Worked problems in nanobody design against a bacterial carrier-like protein

The target is the bacterial putative Se/S carrier protein-like domain-containing protein, and the binder is a nanobody.

Target sequence: MDHLPLEKQERTLVFVLYSIHNVMKAEKVLRSQEVLFDTIPVPKEISADCGMAILVACDNRKRVRKMLENSGIDIKGIYLRTCGRYEKEND
Starting nanobody: QVQLVETGGGSVQAGDSLTLSCAASERISSFNYIGWYRQVPGKEREPVAALLVATGRTNYADSVEGRFTISRDNAKNTMYLRMSSLKPEDTAVYYCAAMEYDDDFDVYFYWGQGTQVTVSS

Every structure and every outcome below is computed, not measured, and no experiment has checked any of them.

1. Problem: The starting nanobody is the current lead. Y101 sits in CDR3, and the mutation Y101L swaps its aromatic ring and hydroxyl for a smaller, purely greasy side chain. Does the variant improve on the lead?
Solution: It is a poorer predicted binder, so the lead stays. Y101 packs against target M24, E27 and K28 and hydrogen-bonds to E27. L101 keeps M24 and K28 and adds K25, but loses E27 altogether. Leucine has no polar group to offer that acid, which probably explains the drop.

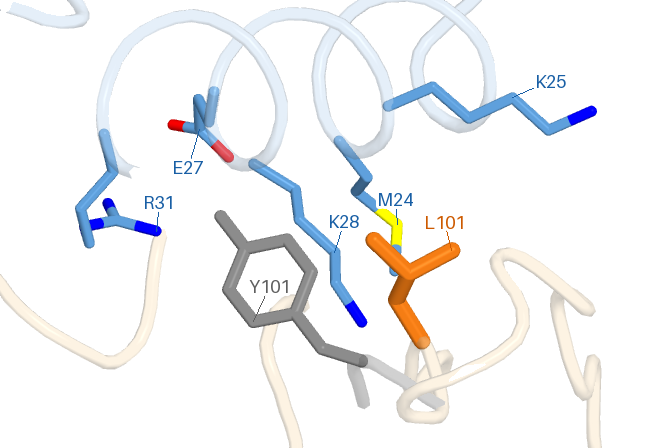
Y101L in close-up, with the old side chain gray, the new one orange and target residues M24, K25, E27, K28 and R31 blue. The close-ups each come from a single predicted structure, whose polar contacts are dashed; some don't hold up in repeat predictions, and the text doesn't count them.

2. Problem: Two mutations arrive together, Y33G in CDR1 and D102S in CDR3. One removes a side chain entirely, and the other trades an acid for a small polar residue. What happens?
Solution: The variant is a far poorer predicted binder, and the lead is unchanged. In the lead, Y33 packs on target I20, M24 and E27 and hydrogen-bonds to E27, while D102 reaches K28 through its backbone. The variant is not placed on the target with any confidence, so its contacts cannot be read. Losing the ring is a likely cause, but the pair does not prove it.

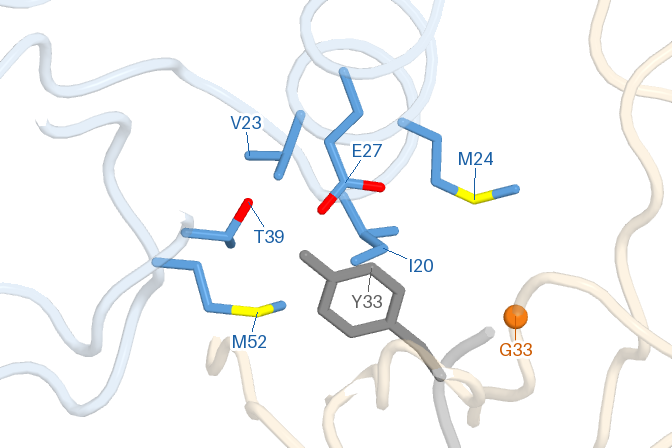
Y33G in close-up, with target residues I20, V23, M24, E27, T39 and M52.

3. Problem: R57N in CDR2 and D104A in CDR3 each remove a charge. Can the nanobody spare both?
Solution: Not according to the model: this is a far poorer predicted binder, and the lead stands. R57 forms salt bridges with target E7 and D38, hydrogen-bonds to the backbone of T39 and packs on P41. D104 contributes a backbone hydrogen bond to K28. Asparagine cannot replace arginine's positive charge, a plausible part of the loss. With two mutations and no reliable pose, the blame cannot be divided.

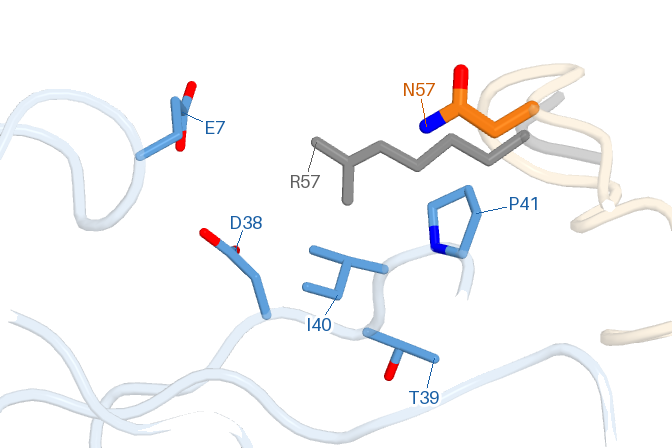
R57N in close-up, with target residues E7, D38, T39, I40 and P41.

4. Problem: Y33Q is a single mutation in CDR1. Glutamine can still form hydrogen bonds, but it has no ring. Is that enough?
Solution: The variant is a far poorer predicted binder, and the lead is kept. Y33 combines packing on target I20, M24 and E27 with a hydrogen bond to E27; with Q33 the model loses its confident placement. Since nothing else changes, the loss belongs to this mutation. The likely reason is that a flexible polar chain is a weak substitute for an aromatic ring beside I20 and M24.

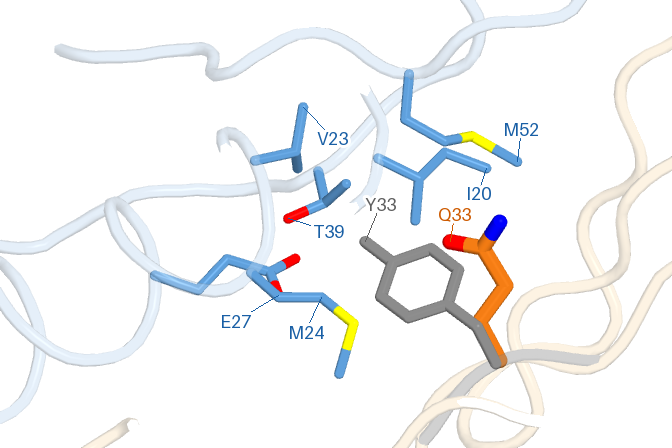
Y33Q in close-up, laid onto the earlier design's pose, with target residues I20, V23, M24, E27, T39 and M52.

5. Problem: F109N, near the end of CDR3, replaces a large aromatic side chain with a small polar one. Better or worse?
Solution: The variant is a better predicted binder and becomes the current lead. F109 packs on target H21, whereas N109 hardly meets it. Elsewhere, M99 gains packing on I20, and Y101 exchanges its hydrogen bond to E27 for one to the backbone of M24. The direct contact shrinks, so the gain may come from these neighboring shifts; the contacts do not settle it.

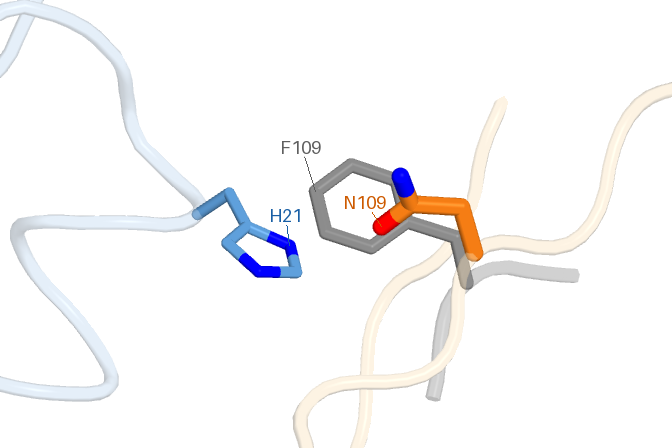
F109N in close-up, with target residue H21.

6. Problem: A50I enlarges a greasy CDR2 side chain, and Y101L is made alongside it in CDR3. How does the double variant compare with the current lead?
Solution: It is a better predicted binder, and both mutations are carried forward. A50 only grazes the target, while I50 packs on target C50, G51 and M52. L101 packs on M24, K25 and K28, and F105 now packs on K25 and V29. Some contacts go, including the salt bridge from E65 to K44. The larger greasy surface at 50 probably helps, though the pair cannot be separated.

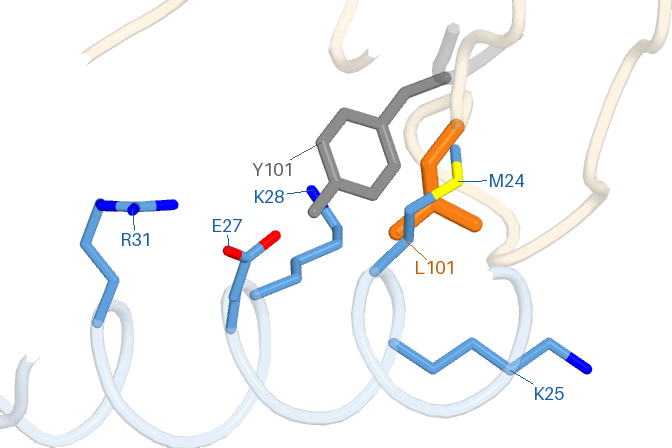
Y101L in close-up, with target residues M24, K25, E27, K28 and R31.

7. Problem: Y33F removes only a hydroxyl from the CDR1 ring, while I50D puts a negative charge where CDR2 has isoleucine. Does the pair work?
Solution: The variant is a far poorer predicted binder, and the lead remains. Y33 packs on target I20, M24, E27 and M52 and hydrogen-bonds to E27; I50 packs on C50, G51 and M52. Neither replacement has a dependable modelled position. A charged aspartate is a poor match for a spot that includes M52, so I50D is the natural suspect, but this variant does not isolate it.

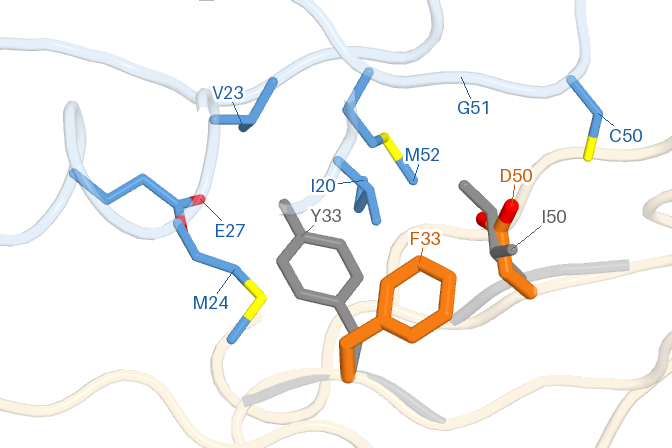
Y33F and I50D in close-up, laid onto the earlier design's pose, with target residues I20, V23, M24, E27, C50, G51 and M52.

8. Problem: R57Y in CDR2 turns a positive side chain into an aromatic one, and V107H in CDR3 turns a greasy one into an imidazole. What is the net effect?
Solution: This is a poorer predicted binder, so the lead is kept. R57 gives up its salt bridges to target E7 and D38 and its hydrogen bond to the backbone of T39; Y57 packs on T39 and P41 instead. H107 still packs on H21 and adds a hydrogen bond to it, while N109 loses its own bond to H21. The missing positive charge may matter, but two changes are mixed here.

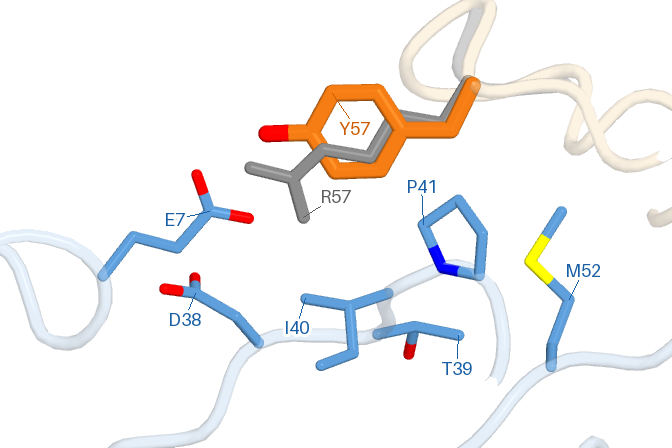
R57Y in close-up, with target residues E7, D38, T39, I40, P41 and M52.

9. Problem: R57S and T58S, neighbors in CDR2, both leave small polar side chains. Does shortening this stretch matter?
Solution: Hardly: the variant is about as good a predicted binder as the lead, which stays in place. S57 loses the salt bridges to target E7 and D38 and the bond to the backbone of T39, keeping only faint touches. Position 58 is marginal before and after. E65 regains a salt bridge with K44, which might offset some of the loss, though the contacts do not show that it does.

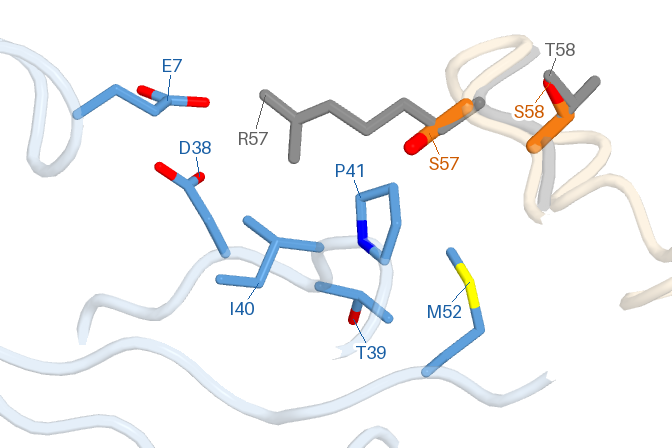
R57S and T58S in close-up, with target residues E7, D38, T39, I40, P41 and M52.

10. Problem: Y33S strips the ring from CDR1, and F105Y adds a hydroxyl to a CDR3 ring. Does the lead change?
Solution: It does not; this is a far poorer predicted binder. Y33 packs on target I20, M24, E27 and M52 and hydrogen-bonds to E27, and F105 packs on K25, K28 and V29. The model commits to no clear placement for the variant. Serine is too small to replace the ring's packing, which likely accounts for much of the loss, although F105Y is never tested alone.

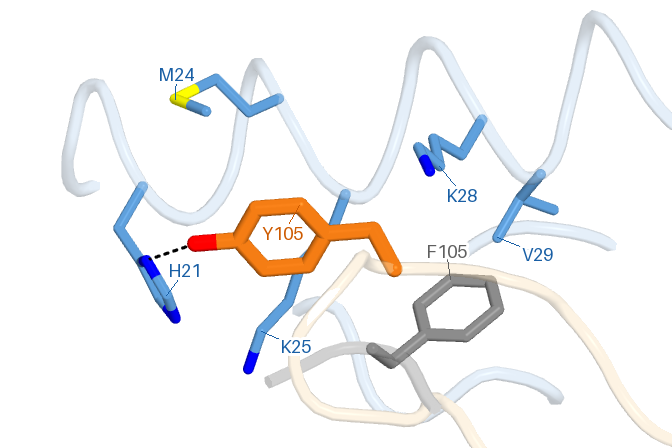
F105Y in close-up, with target residues H21, M24, K25, K28 and V29.

11. Problem: N32H in CDR1 brings in a larger polar ring, and I50A in CDR2 trims a greasy side chain. Which way does the balance fall?
Solution: The variant is a far poorer predicted binder, and the lead holds. H32 keeps N32's packing on target M24 and adds packing and a hydrogen bond to E27. A50, by contrast, only brushes I20, C50 and M52, where I50 packs on C50, G51 and M52. The lost greasy bulk is the likelier cause, but the mutations come as a pair.

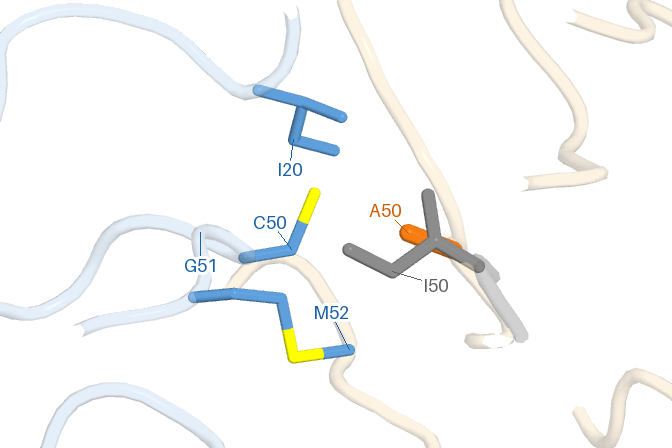
I50A in close-up, with target residues I20, C50, G51 and M52.

12. Problem: Y33F removes the CDR1 hydroxyl, while L52H puts a polar ring into CDR2. Is the exchange worthwhile?
Solution: The variant is a better predicted binder and becomes the current lead, carrying both mutations. F33 gives up the hydrogen bond to target E27 but packs on I20, V23, M24 and M52. H52 keeps L52's packing on T39 and adds packing and a hydrogen bond to E27. One reading is that H52 takes over the polar partner that F33 drops; the separate contributions are unknown.

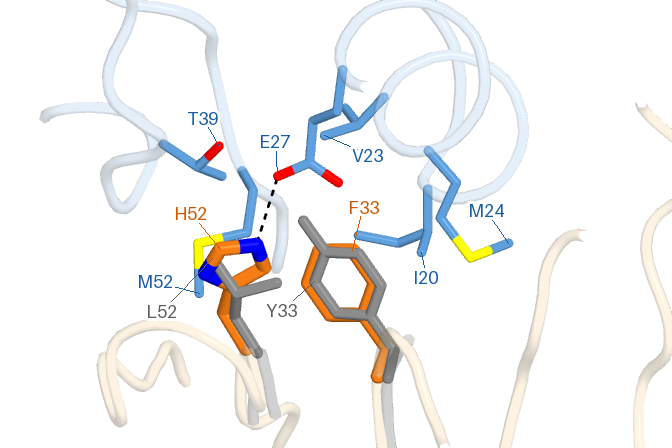
Y33F and L52H in close-up, with target residues I20, V23, M24, E27, T39 and M52.

13. Problem: L101I changes only the branching of a greasy CDR3 side chain. Does shape matter here?
Solution: Barely, if at all: the variant matches the lead as a predicted binder, and the lead is kept. Both L101 and I101 pack on target M24, K25 and K28. Nearby, V107 gains packing on K25 as F105 loses it. Similar size and greasiness fit the flat result.

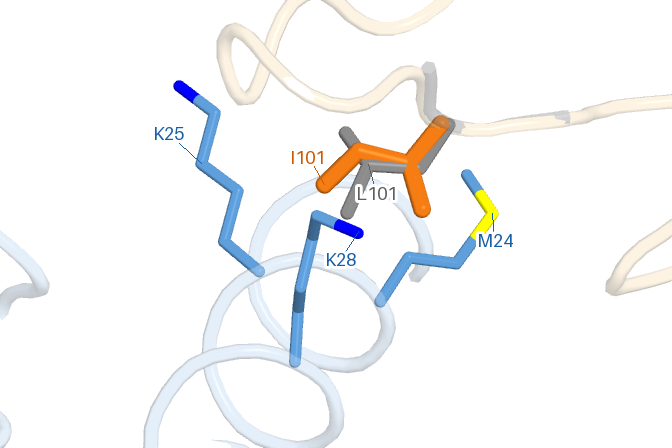
L101I in close-up, with target residues M24, K25 and K28.

14. Problem: D103E in CDR3 lengthens an acid but keeps its charge. What does the extra length do?
Solution: Nothing noticeable; the variant is a predicted binder on a par with the lead, which remains. D103 forms a salt bridge with target K28, while E103 only skims that lysine in the model. The retained negative charge may be enough here, though the contacts alone would suggest a loss.

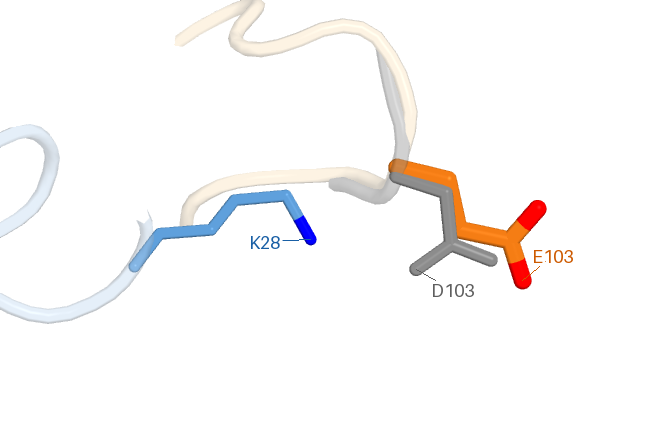
D103E in close-up, with target residue K28.

15. Problem: M99D and L101F both fall in CDR3. The first swaps a greasy side chain for an acid, the second an aliphatic one for an aromatic ring. Does the pair help?
Solution: It is a poorer predicted binder, and the lead stays. M99 packs on target I20 and M24; D99 keeps M24, loses I20 and hydrogen-bonds to H21. F101 packs on M24 and K28 but not K25. The salt bridge from D103 to K28 also disappears. An acid suits I20 less well than methionine does, a likely but unisolated factor.

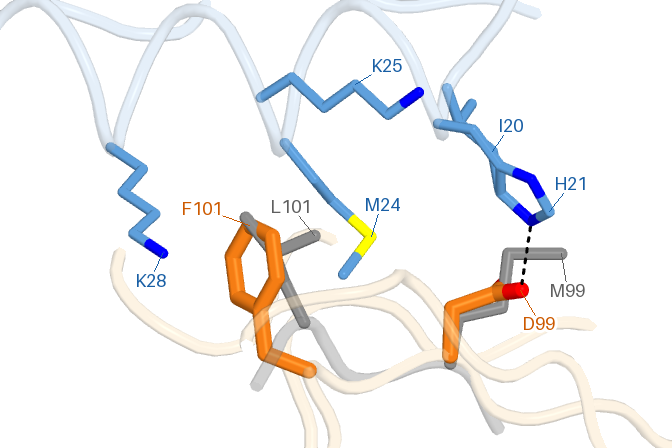
M99D and L101F in close-up, with target residues I20, H21, M24, K25 and K28.

16. Problem: I50W and R57F place two aromatic rings in CDR2. Is more aromatic surface an advantage?
Solution: Not here: the variant is a far poorer predicted binder, and the lead is unchanged. I50 packs on target I20, C50, G51 and M52, but W50 keeps only I20. F57 packs on T39, I40 and P41 without R57's salt bridges to E7 and D38, and P47 loses C50. Tryptophan is probably too bulky for position 50, though R57F may share the blame.

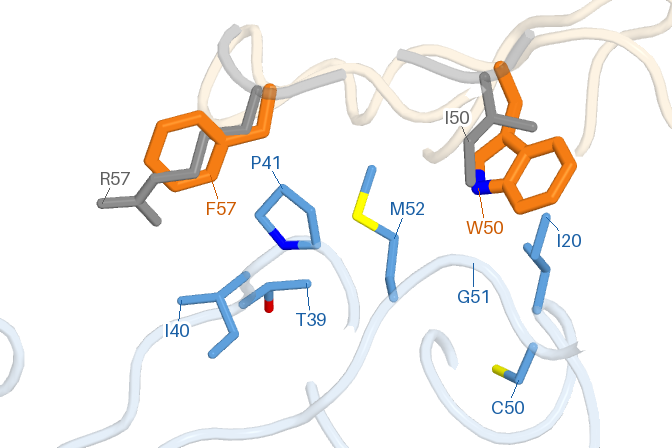
I50W and R57F in close-up, with target residues I20, T39, I40, P41, C50, G51 and M52.

17. Problem: F33Y restores the CDR1 hydroxyl, and R57S removes the CDR2 charge. Does the lead gain from the pair?
Solution: No, this is a poorer predicted binder. Y33 recovers a hydrogen bond to target E27 and keeps I20, M24 and M52, but loses V23. S57 drops the salt bridges to E7 and D38 and touches T39, P41 and M52 only lightly. The lost charge is one possible reason; the pairing leaves it open.

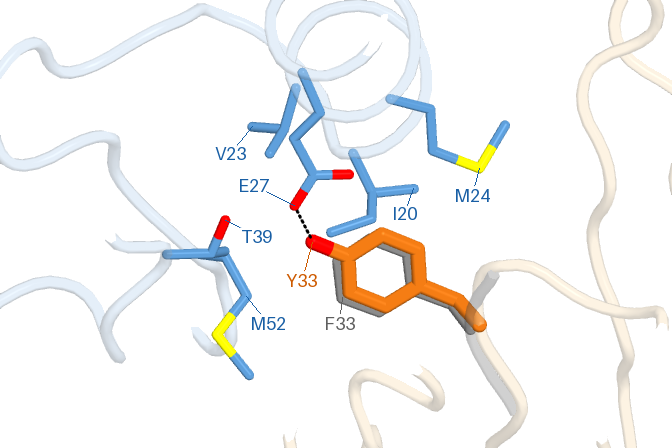
F33Y in close-up, with target residues I20, V23, M24, E27, T39 and M52.

The overall best is therefore the variant from problem 12, which carries Y33F, A50I, L52H, Y101L and F109N and is a far better predicted binder than the starting nanobody.

Final design: QVQLVETGGGSVQAGDSLTLSCAASERISSFNFIGWYRQVPGKEREPVAILHVATGRTNYADSVEGRFTISRDNAKNTMYLRMSSLKPEDTAVYYCAAMELDDDFDVYNYWGQGTQVTVSS

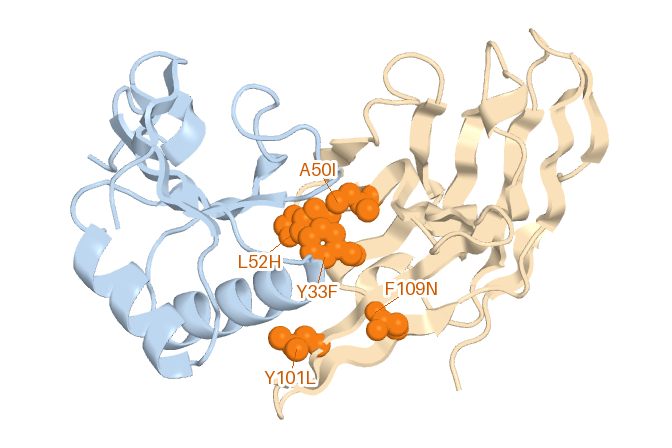
The whole final complex, target pale blue and binder pale orange, with the side chains that differ from the start as orange spheres.

What this target wants from a binder

The predictions favor an aromatic ring at binder position 33, against target I20 and M24. Glutamine fails there on its own, and glycine and serine fail in pairs. Phenylalanine and tyrosine both appear in good designs, so the choice between them stays open.

Position 50 favors a mid-sized greasy side chain facing target C50, G51 and M52. Isoleucine does well, while variants with aspartate, alanine or tryptophan there all fall far behind, each with a second mutation present. Position 101 likewise suits leucine or isoleucine against M24, K25 and K28, although leucine does worse than tyrosine in the starting design, so the context matters. Methionine at 99 is worth keeping beside I20 and M24, on paired evidence only.

Polar groups are best matched to particular partners. Histidine at 52 can meet target E27, and asparagine at 109, near H21, is favored over phenylalanine. An acid at 103 suits K28, whether aspartate or glutamate. Arginine at 57 faces E7 and D38 and is the cautious choice, yet serine there, alongside T58S, costs almost nothing, so its salt bridges are not clearly essential.

What the predictions advise against is losing the ring at 33, and, less certainly, placing charge, too little bulk or too much bulk at 50.